# Binding PhnG with a minibinder

The target is the bacterial protein PhnG, a subunit of alpha-D-ribose 1-methylphosphonate 5-triphosphate synthase.

Target sequence: MKPDSDMKAPMDRQTRARKEWMGVLARTGTESLEAAYARLDPEPRYEHLRPPEVGMAMVRARAEARGERFNLGEMTMCRCSVRLADGSVGHGFVAGRDARHAELAALFDALLQDPESGPALRRAVIDPLSAALDKGRRERAAKTAATRVNFFTMVRGQD

Starting binder sequence: GFFSDYFDSLEELMDYLWDDILDVLKYLYAFTDPDSDFEIDLVFKGDRVSITITIKRGGRVKAEASATSLIKDAPATLQRLAEEALAKYLQ

Here is the predicted structure of the unmutated complex.
């Protein structure tokens, strides 16, 4: 039996780690990131390569069997890119219009890439935030599931 | 069911996939030029979904990847297509 396609090598460890912490940064509230920023010592020096900007991403979905379209439409997003004094570049990409959120996400993305200080920063900032997000997701999922049972309208088409 | 044994509406299915879609967008943004734009198209038919991920700059398509898979495999398919599209973009 042949594989269905040529498999690409798995995403390398560094790229996977960065994808993970970018996800945490984007989902964490701005107040929590401000608190983490305030604890940095020394205060990081950086400049904007791309100041925070609101933009759109297009996500479209449809169900062909019924001919219906369900458009998520354009998602409002804010993005920012910063450069640290050592030349490291960080990117922030967050849903909504919160410019400071995008800036802090970019800043931490850049700081986390430092092989010397990044691992400690990940343990001090990313890991606790990730744990808090996981707890909150489980709590909301339980409430959403209960709400869906109470208000869910089942639509059944012929198979 | 309407789309599969697990989902009764397109809205429910998109809520299920929303975090995976956001992860794709964050990944692409982190590794492409800052002026890049992204499109993700999903077409559901029966228990399958056809997904296309497109990376654009200046209104022009720079890279595109697509595949069809079972809906239950859509999260993995989204991730794989994002990696494929990015690899093409970087060449």
């Amino acid at each position: 039996m042949k594989p269905d396609s040529d498999m690409k090598a798995p995403m390398d460890r560094q790229t996977r780690a960065r994808k993970e912490w970018m996800g945490v940064l984007a989902r964490t509230g701005t107040e929590s990131l401000e608190a983490a920023y305030a604890r940095l010592d020394p205060e990081p020096r950086y400049e904007h390569l791309r100041p925070p900007e609101v933009g759109m991403a297009m996500v479209r979905a449809r169900a062909e069997a019924r001919g219906e379209r369900f458009n998520l439409g354009e998602m409002t997003m804010c993005r920012c890119s910063v450069r640290l004094a050592d030349g490291s570049v960080g990117h922030g990409f967050v849903a909504g219009r919160d410019a400071r959120h995008a800036e802090l996400a970019a800043l931490f993305d850049a700081l986390l890439q430092d092989p010397e200080s990044g691992p400690a920063l990940r343990r001090a900032v990313i890991d606790p935030l990730s744990a808090a997000l996981d707890k909150g997701r489980r709590e909301r999922a339980a409430k959403t599931a209960a709400t869906r049972v109470n208000f869910f309208t089942m639509v059944r088409g012929q198979d | 069911g309407f789309f599969s044994d697990y989902f009764d509406s397109l809205e429910e299915l998109m809520d299920y996939l929303w975090d995976d879609i956001l992860d794709v967008l964050k990944y692409l943004y982190a590794f492409t030029d800052p002026d890049s734009d992204f499109e993700i198209d999903l077409v559901f038919k029966g228990d399958r979904v056809s997904i296309t991920i497109t990376i654009k700059r200046g209104g022009r398509v720079k890279a595109e990847a697509s595949a069809t898979s079972l809906i239950k495999d859509a999260p993995a398919t989204l991730q794989r297509l994002a990696e494929e599209a990015l690899a093409k973009y970087l060449q």

All structures here are predicted, and every binding outcome is computed from them rather than measured.

## The binder's helices and the target's helical face

With M14I+E83D in place, the binder is predicted to roughly match the starting design. The mutations put a branched side chain in the first helix and a shorter acid in the second. Neither version has a reliably modeled position on the target, so there are no contacts to compare. The starting sequence remains the working design.

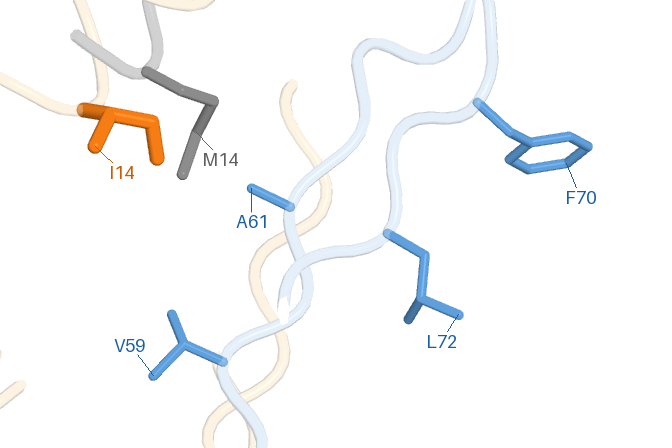
M14I is shown near target V59, A61, F70 and L72, with the old side chain gray, the new one orange and target residues blue. Dashes in these pictures mark polar contacts in a single prediction; some don't hold up in repeat predictions, and the text doesn't count them.

The Y27F variant is expected to bind about as well as the working design. It removes a hydroxyl from an aromatic ring in the first helix, but the binder's placement stays uncertain, and Y27 is retained.

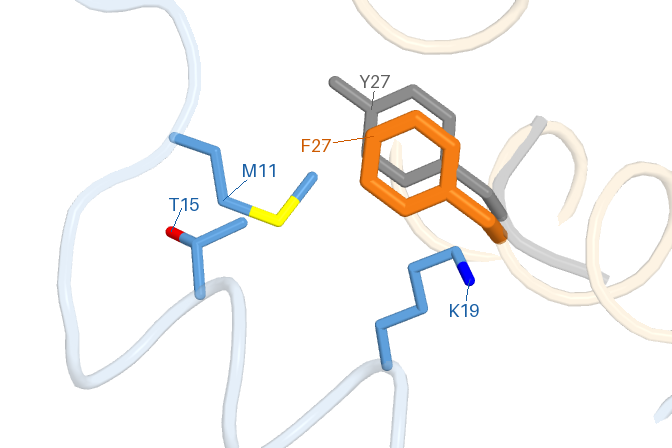
Y27F is shown with target M11, T15 and K19.

When K26R is modeled, the complex is stabilized. The previously unsettled binder now has a defined position, with its R26 lying against target M22, A26 and F93. Arginine keeps lysine's charge but ends in a broad, flat group, which may suit this nonpolar patch despite the like charge of target R27 nearby. K26R enters the working design.

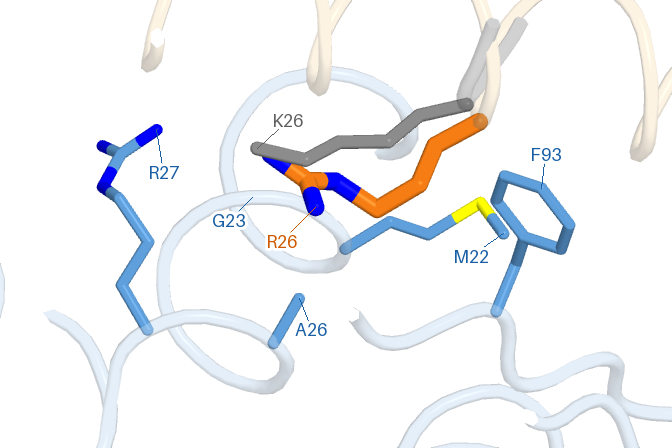
K26R is shown with target M22, G23, A26, R27 and F93.

For F31Y+F38Y, the prediction is a large improvement. In the first helix, binder F31 rests against target T15, whereas Y31 lies against target R18 and hydrogen-bonds to it. Tyrosine plausibly suits an arginine neighbor because it offers both a flat ring and a hydroxyl. In the first strand, binder F38 only grazes target M58, while Y38 forms a backbone hydrogen bond with it.

Binder Y29 also gains contact with target C80 and G92, and binder L10 leaves target F70. Both mutations are carried forward, though their shares of the gain cannot be separated.

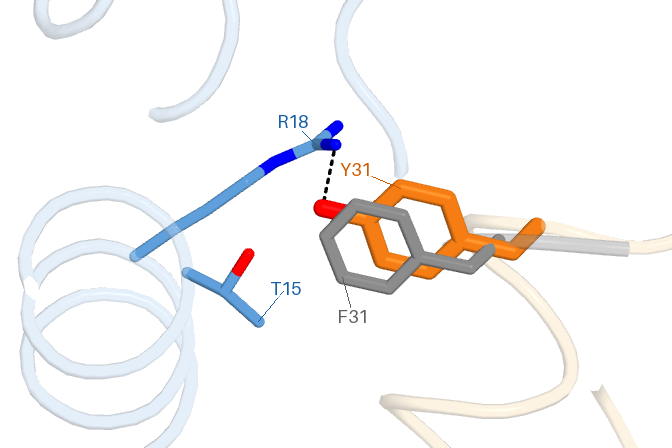
F31Y is shown with target T15 and R18.

## The nonpolar face of the target's sheet

With L25W+Q79Y in place, the binder appears, in the model, to fall far short of the working design. Binder L25 meets target F93, and the bulkier W25 reaches target A57, V59 and M75 as well. In the second helix, binder Q79 brushes target K19, but Y79 finds no consistent partner. The binder also sits differently, suggesting that the indole gains its neighbors by displacing the helix, although Q79Y may contribute to the loss. Neither mutation is kept.

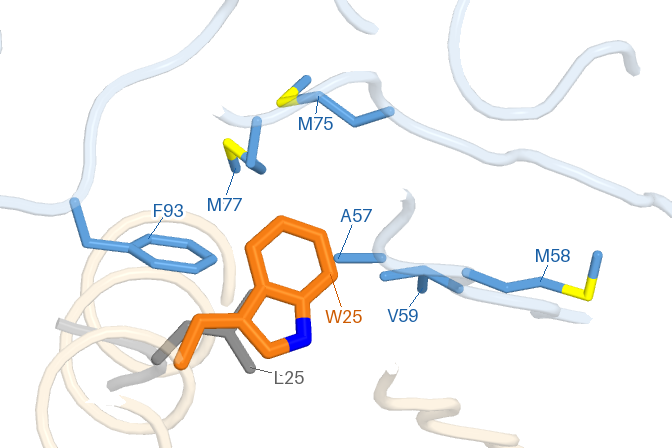
L25W is shown with target A57, M58, V59, M75, M77 and F93.

The F3R+L22R variant is a weaker predicted binder than the working design. Binder L22 nestles against target M75, M77 and A95, a greasy surface well suited to leucine. R22 abandons it for target A26 and comes close to the positive charge of target R27. In the N-terminal loop, R3 reaches target L72 and M154, where binder F3 has no lasting contact.

The binder moves, and its L10 picks up target G73, E74 and M75. However, it loses the salt bridge from its D23 to target R27, along with the contacts of its Y6 with target A63 and its R26 with target A26. Putting a charge on a nonpolar anchor is the likelier cause of the setback, and the pair is discarded.

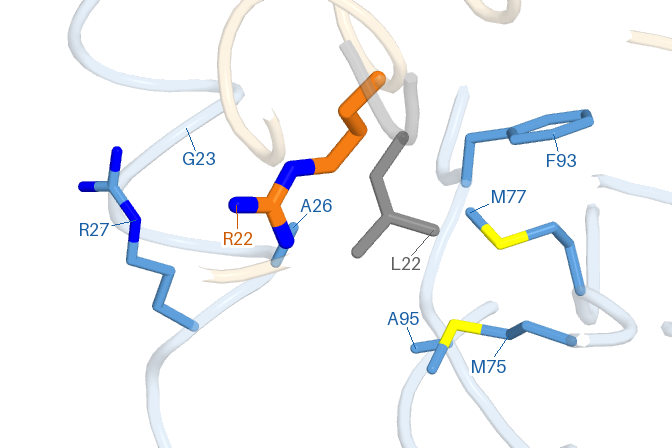
L22R is shown with target G23, A26, R27, M75, M77, F93 and A95.

## The loop, the strand edge and the neighboring helix

When P34L+V43I is modeled, the complex becomes more stable. In the loop after the first helix, binder P34 only skims target R50 and R79, whereas L34 makes a backbone hydrogen bond to R50. Replacing proline frees the backbone and restores an amide hydrogen, either of which could help the loop settle. In the strand, binder V43 lies against target R62 and E64, while I43 merely brushes R62. The contacts thus point toward the loop, though neither mutation is tested alone. Both join the working design.

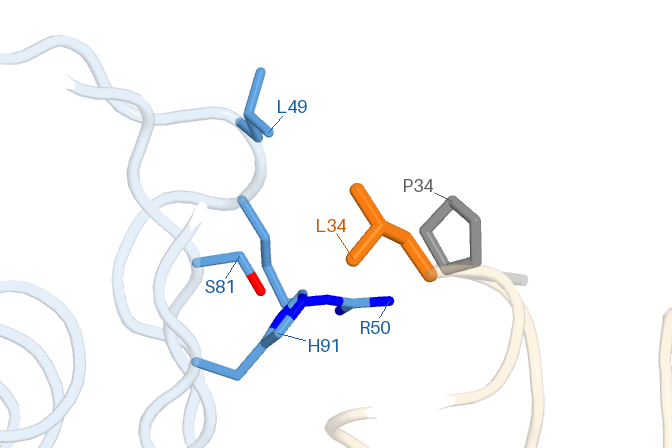
P34L is shown with target L49, R50, S81 and H91.

For D15W+I21V, the computed change is neutral. Binder position 15 makes no persistent contact as either aspartate or tryptophan, and the smaller V21 meets target V59 just as I21 does. Binder Y6 gains target F70 and binder F44 gains target A63, without evident benefit. The working design is unchanged.

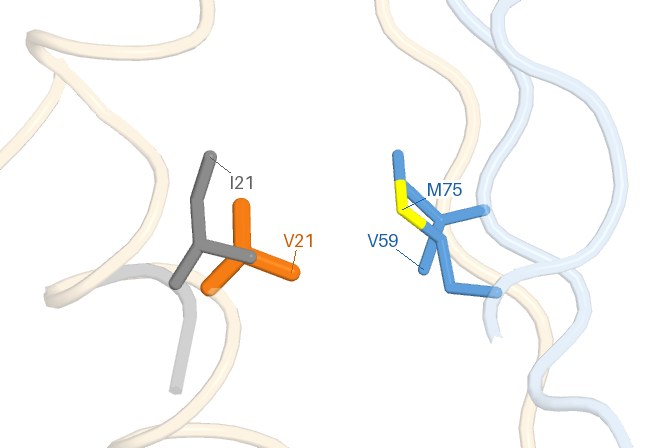
I21V is shown with target V59 and M75.

With E11A in place, the binder is expected to perform on a par with the working design. Neither glutamate nor alanine at this first-helix position engages the target consistently, which probably explains why removing the charge matters so little. E11 stays.

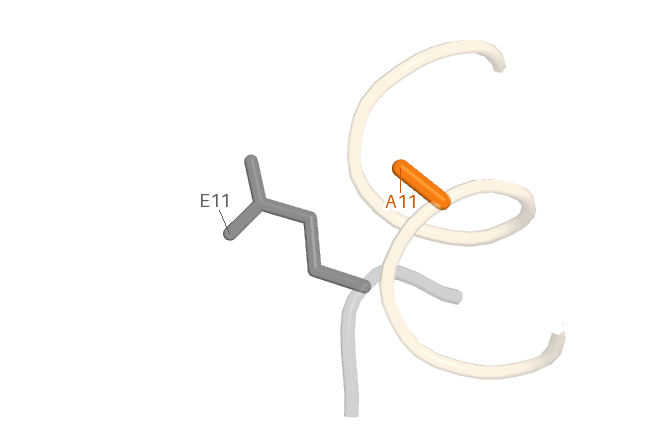
E11A is shown with the old binder overlaid on the new pose and no target residue near enough to draw.

The L42W+F44I variant shows no clear difference in predicted binding. Both positions pair with the target's strand through the backbone, binder 42 with target R60 and R62, and binder 44 with target R62 and E64. These hydrogen bonds survive. W42 adds target V59 to leucine's contact with A61, and I44 also reaches A61.

The binder repositions, however, losing the backbone bond from its I40 to target M58, the salt bridge from its E39 to target R60, and a backbone hydrogen bond between its D19 and target R27. Gains and losses may cancel, and the pair is not adopted.

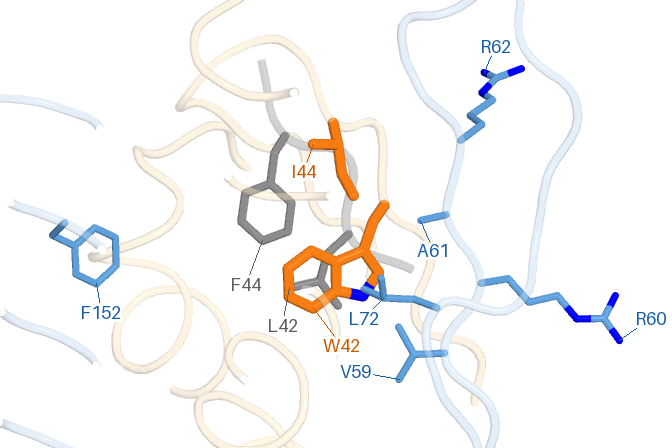
L42W+F44I is shown with target V59, R60, A61, R62, L72 and F152.

When L42F is modeled alone, the stability of the complex is essentially unaffected. Like tryptophan, binder F42 covers target V59 and A61 and preserves the backbone pairing with target R60 and R62, while binder D19 again lets go of target R27. This position seems to work mainly through its main chain, with little to gain from a larger side chain. L42 is retained.

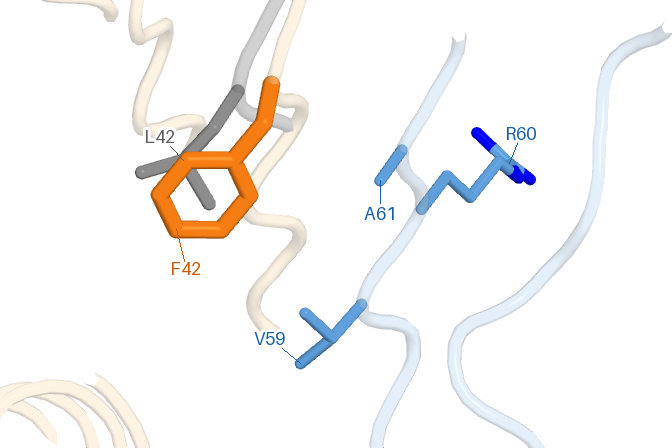
L42F is shown with target V59, R60 and A61.

## Along the first helix

For L10Y+I21M, the predicted effect is neutral. Binder L10 has no regular partner in the working design, whereas Y10 meets target F70. The flexible M21 keeps isoleucine's contact with target V59. The binder's position changes and its D19 loses the bond to target R27. The new aromatic contact brings no net advantage, and neither mutation is kept.

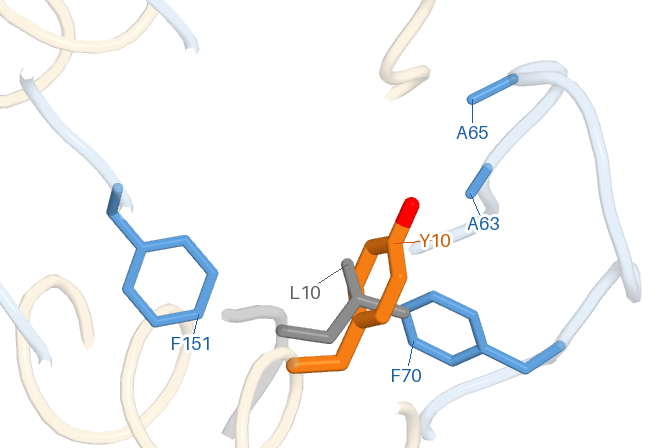
L10Y is shown with target A63, A65, F70 and F151, with the old binder overlaid on the new pose.

With L10Y+I21V in place, the binder again appears to match the working design in the prediction. Binder Y10 reaches target F70, binder V21 holds target V59, and the complex readjusts with loss of the same D19 bond. Isoleucine, valine and methionine all seem adequate at binder position 21, probably because each supplies a modest nonpolar surface. L10 and I21 remain.

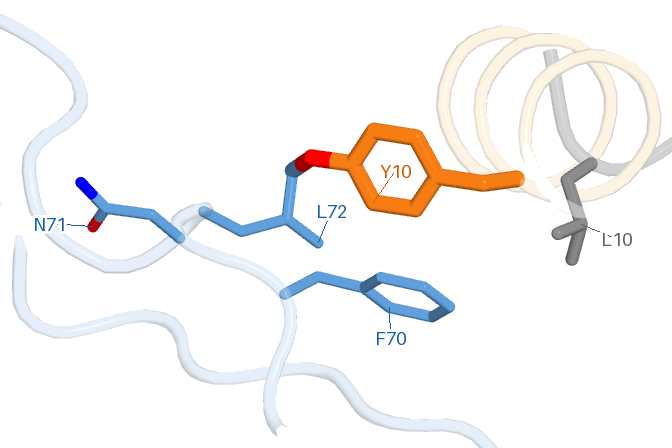
L10Y is shown with target F70, N71 and L72, with the old binder overlaid on the new pose.

The Y31N+S36A variant is predicted to be a much weaker binder. Binder Y31 both leans on target R18 and hydrogen-bonds to it, but the short N31 keeps no hold on the target. In the loop, binder S36 has a backbone hydrogen bond to target R79, which A36 only grazes.

The losses spread: binder Y27 and E83 both part from target K19, the latter breaking a salt bridge, and binder Y29 loses its hydrogen bond to target R50. The helix end and loop apparently brace a wider network, though either mutation could be responsible. Both are rejected.

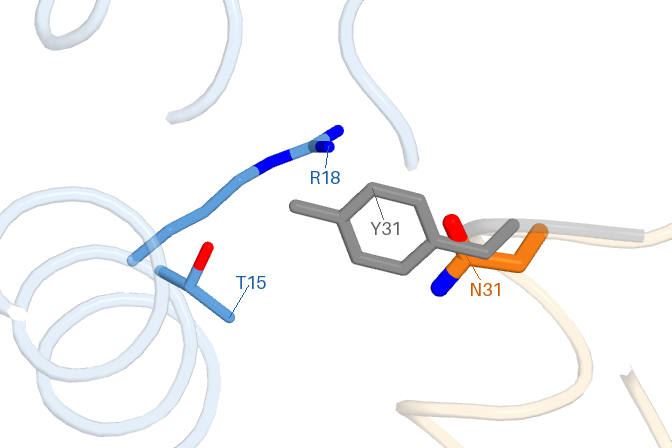
Y31N is shown with target T15 and R18.

When D15E+W18E is modeled, the complex is stabilized. Binder position 15 still has no consistent partner. Binder W18 lies against target M75, which E18 hardly reaches, and binder D19 loses its bond to target R27. These contacts do not explain the gain. Glutamate favors helices more than aspartate does, and added negative charge could suit an arginine-rich target, but both ideas are conjecture. The pair is carried forward.

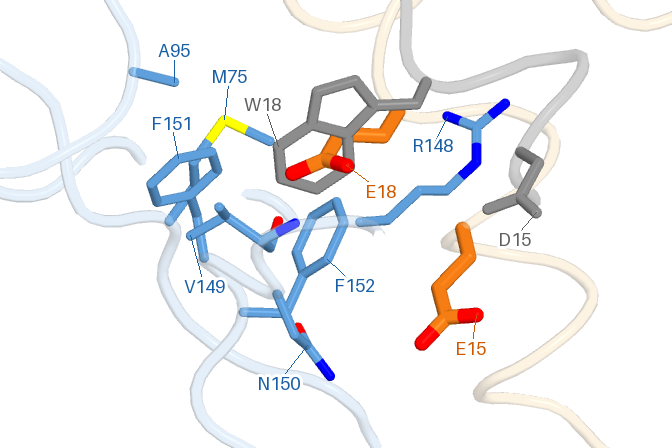
W18E+D15E is shown with target M75, A95, R148, V149, N150, F151 and F152.

## What PhnG asks of a binder

The best design carries D15E+W18E+K26R+F31Y+P34L+F38Y+V43I. It is predicted to bind far better than the start, with a confidently modeled interface.

Final binder sequence: GFFSDYFDSLEELMEYLEDDILDVLRYLYAYTDLDSDYEIDLIFKGDRVSITITIKRGGRVKAEASATSLIKDAPATLQRLAEEALAKYLQ

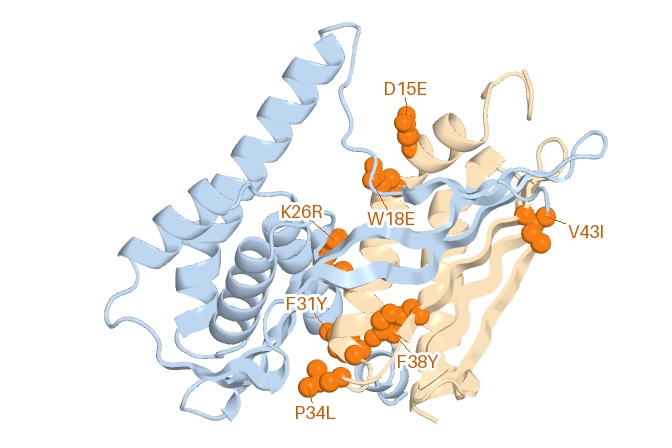
The whole final complex is shown with the target pale blue, the binder pale orange and the side chains that differ from the start as orange spheres.

The predictions favor a helix laid across the target's nonpolar surface, beside a strand that extends its sheet. On the helix, medium-sized nonpolar side chains suit binder positions 21, 22 and 25, facing target V59, M75, A95 and F93. Binder L10 and M14 continue this surface toward target A61, with L10 also reaching F70 and L72 in the final model. Arginine is favored at binder 26, against target M22, A26 and F93. Tyrosine suits binder 31, beside target R18, and binder 29, which lies among target R50, R79 and H91 to F93 and hydrogen-bonds to S81.

On the strand, binder positions 40, 42 and 44 pair by their backbones with the target's edge from M58 to E64, and the nonpolar swaps tried at 42 and 44 bring no predicted gain. Acids complement the surrounding arginines: binder D23 meets target R27, D37 meets R79, and E39 and D41 meet R60. The connecting loop does well with leucine at 34, its backbone bonded to target R50.

The models argue against a positive charge at binder 22, a bulky ring at 25, and trimming the side chains at 31 and 36, although each warning comes from a paired mutation. Extra contact alone is a poor guide, and the favored changes leave the helix, loop and strand seated together.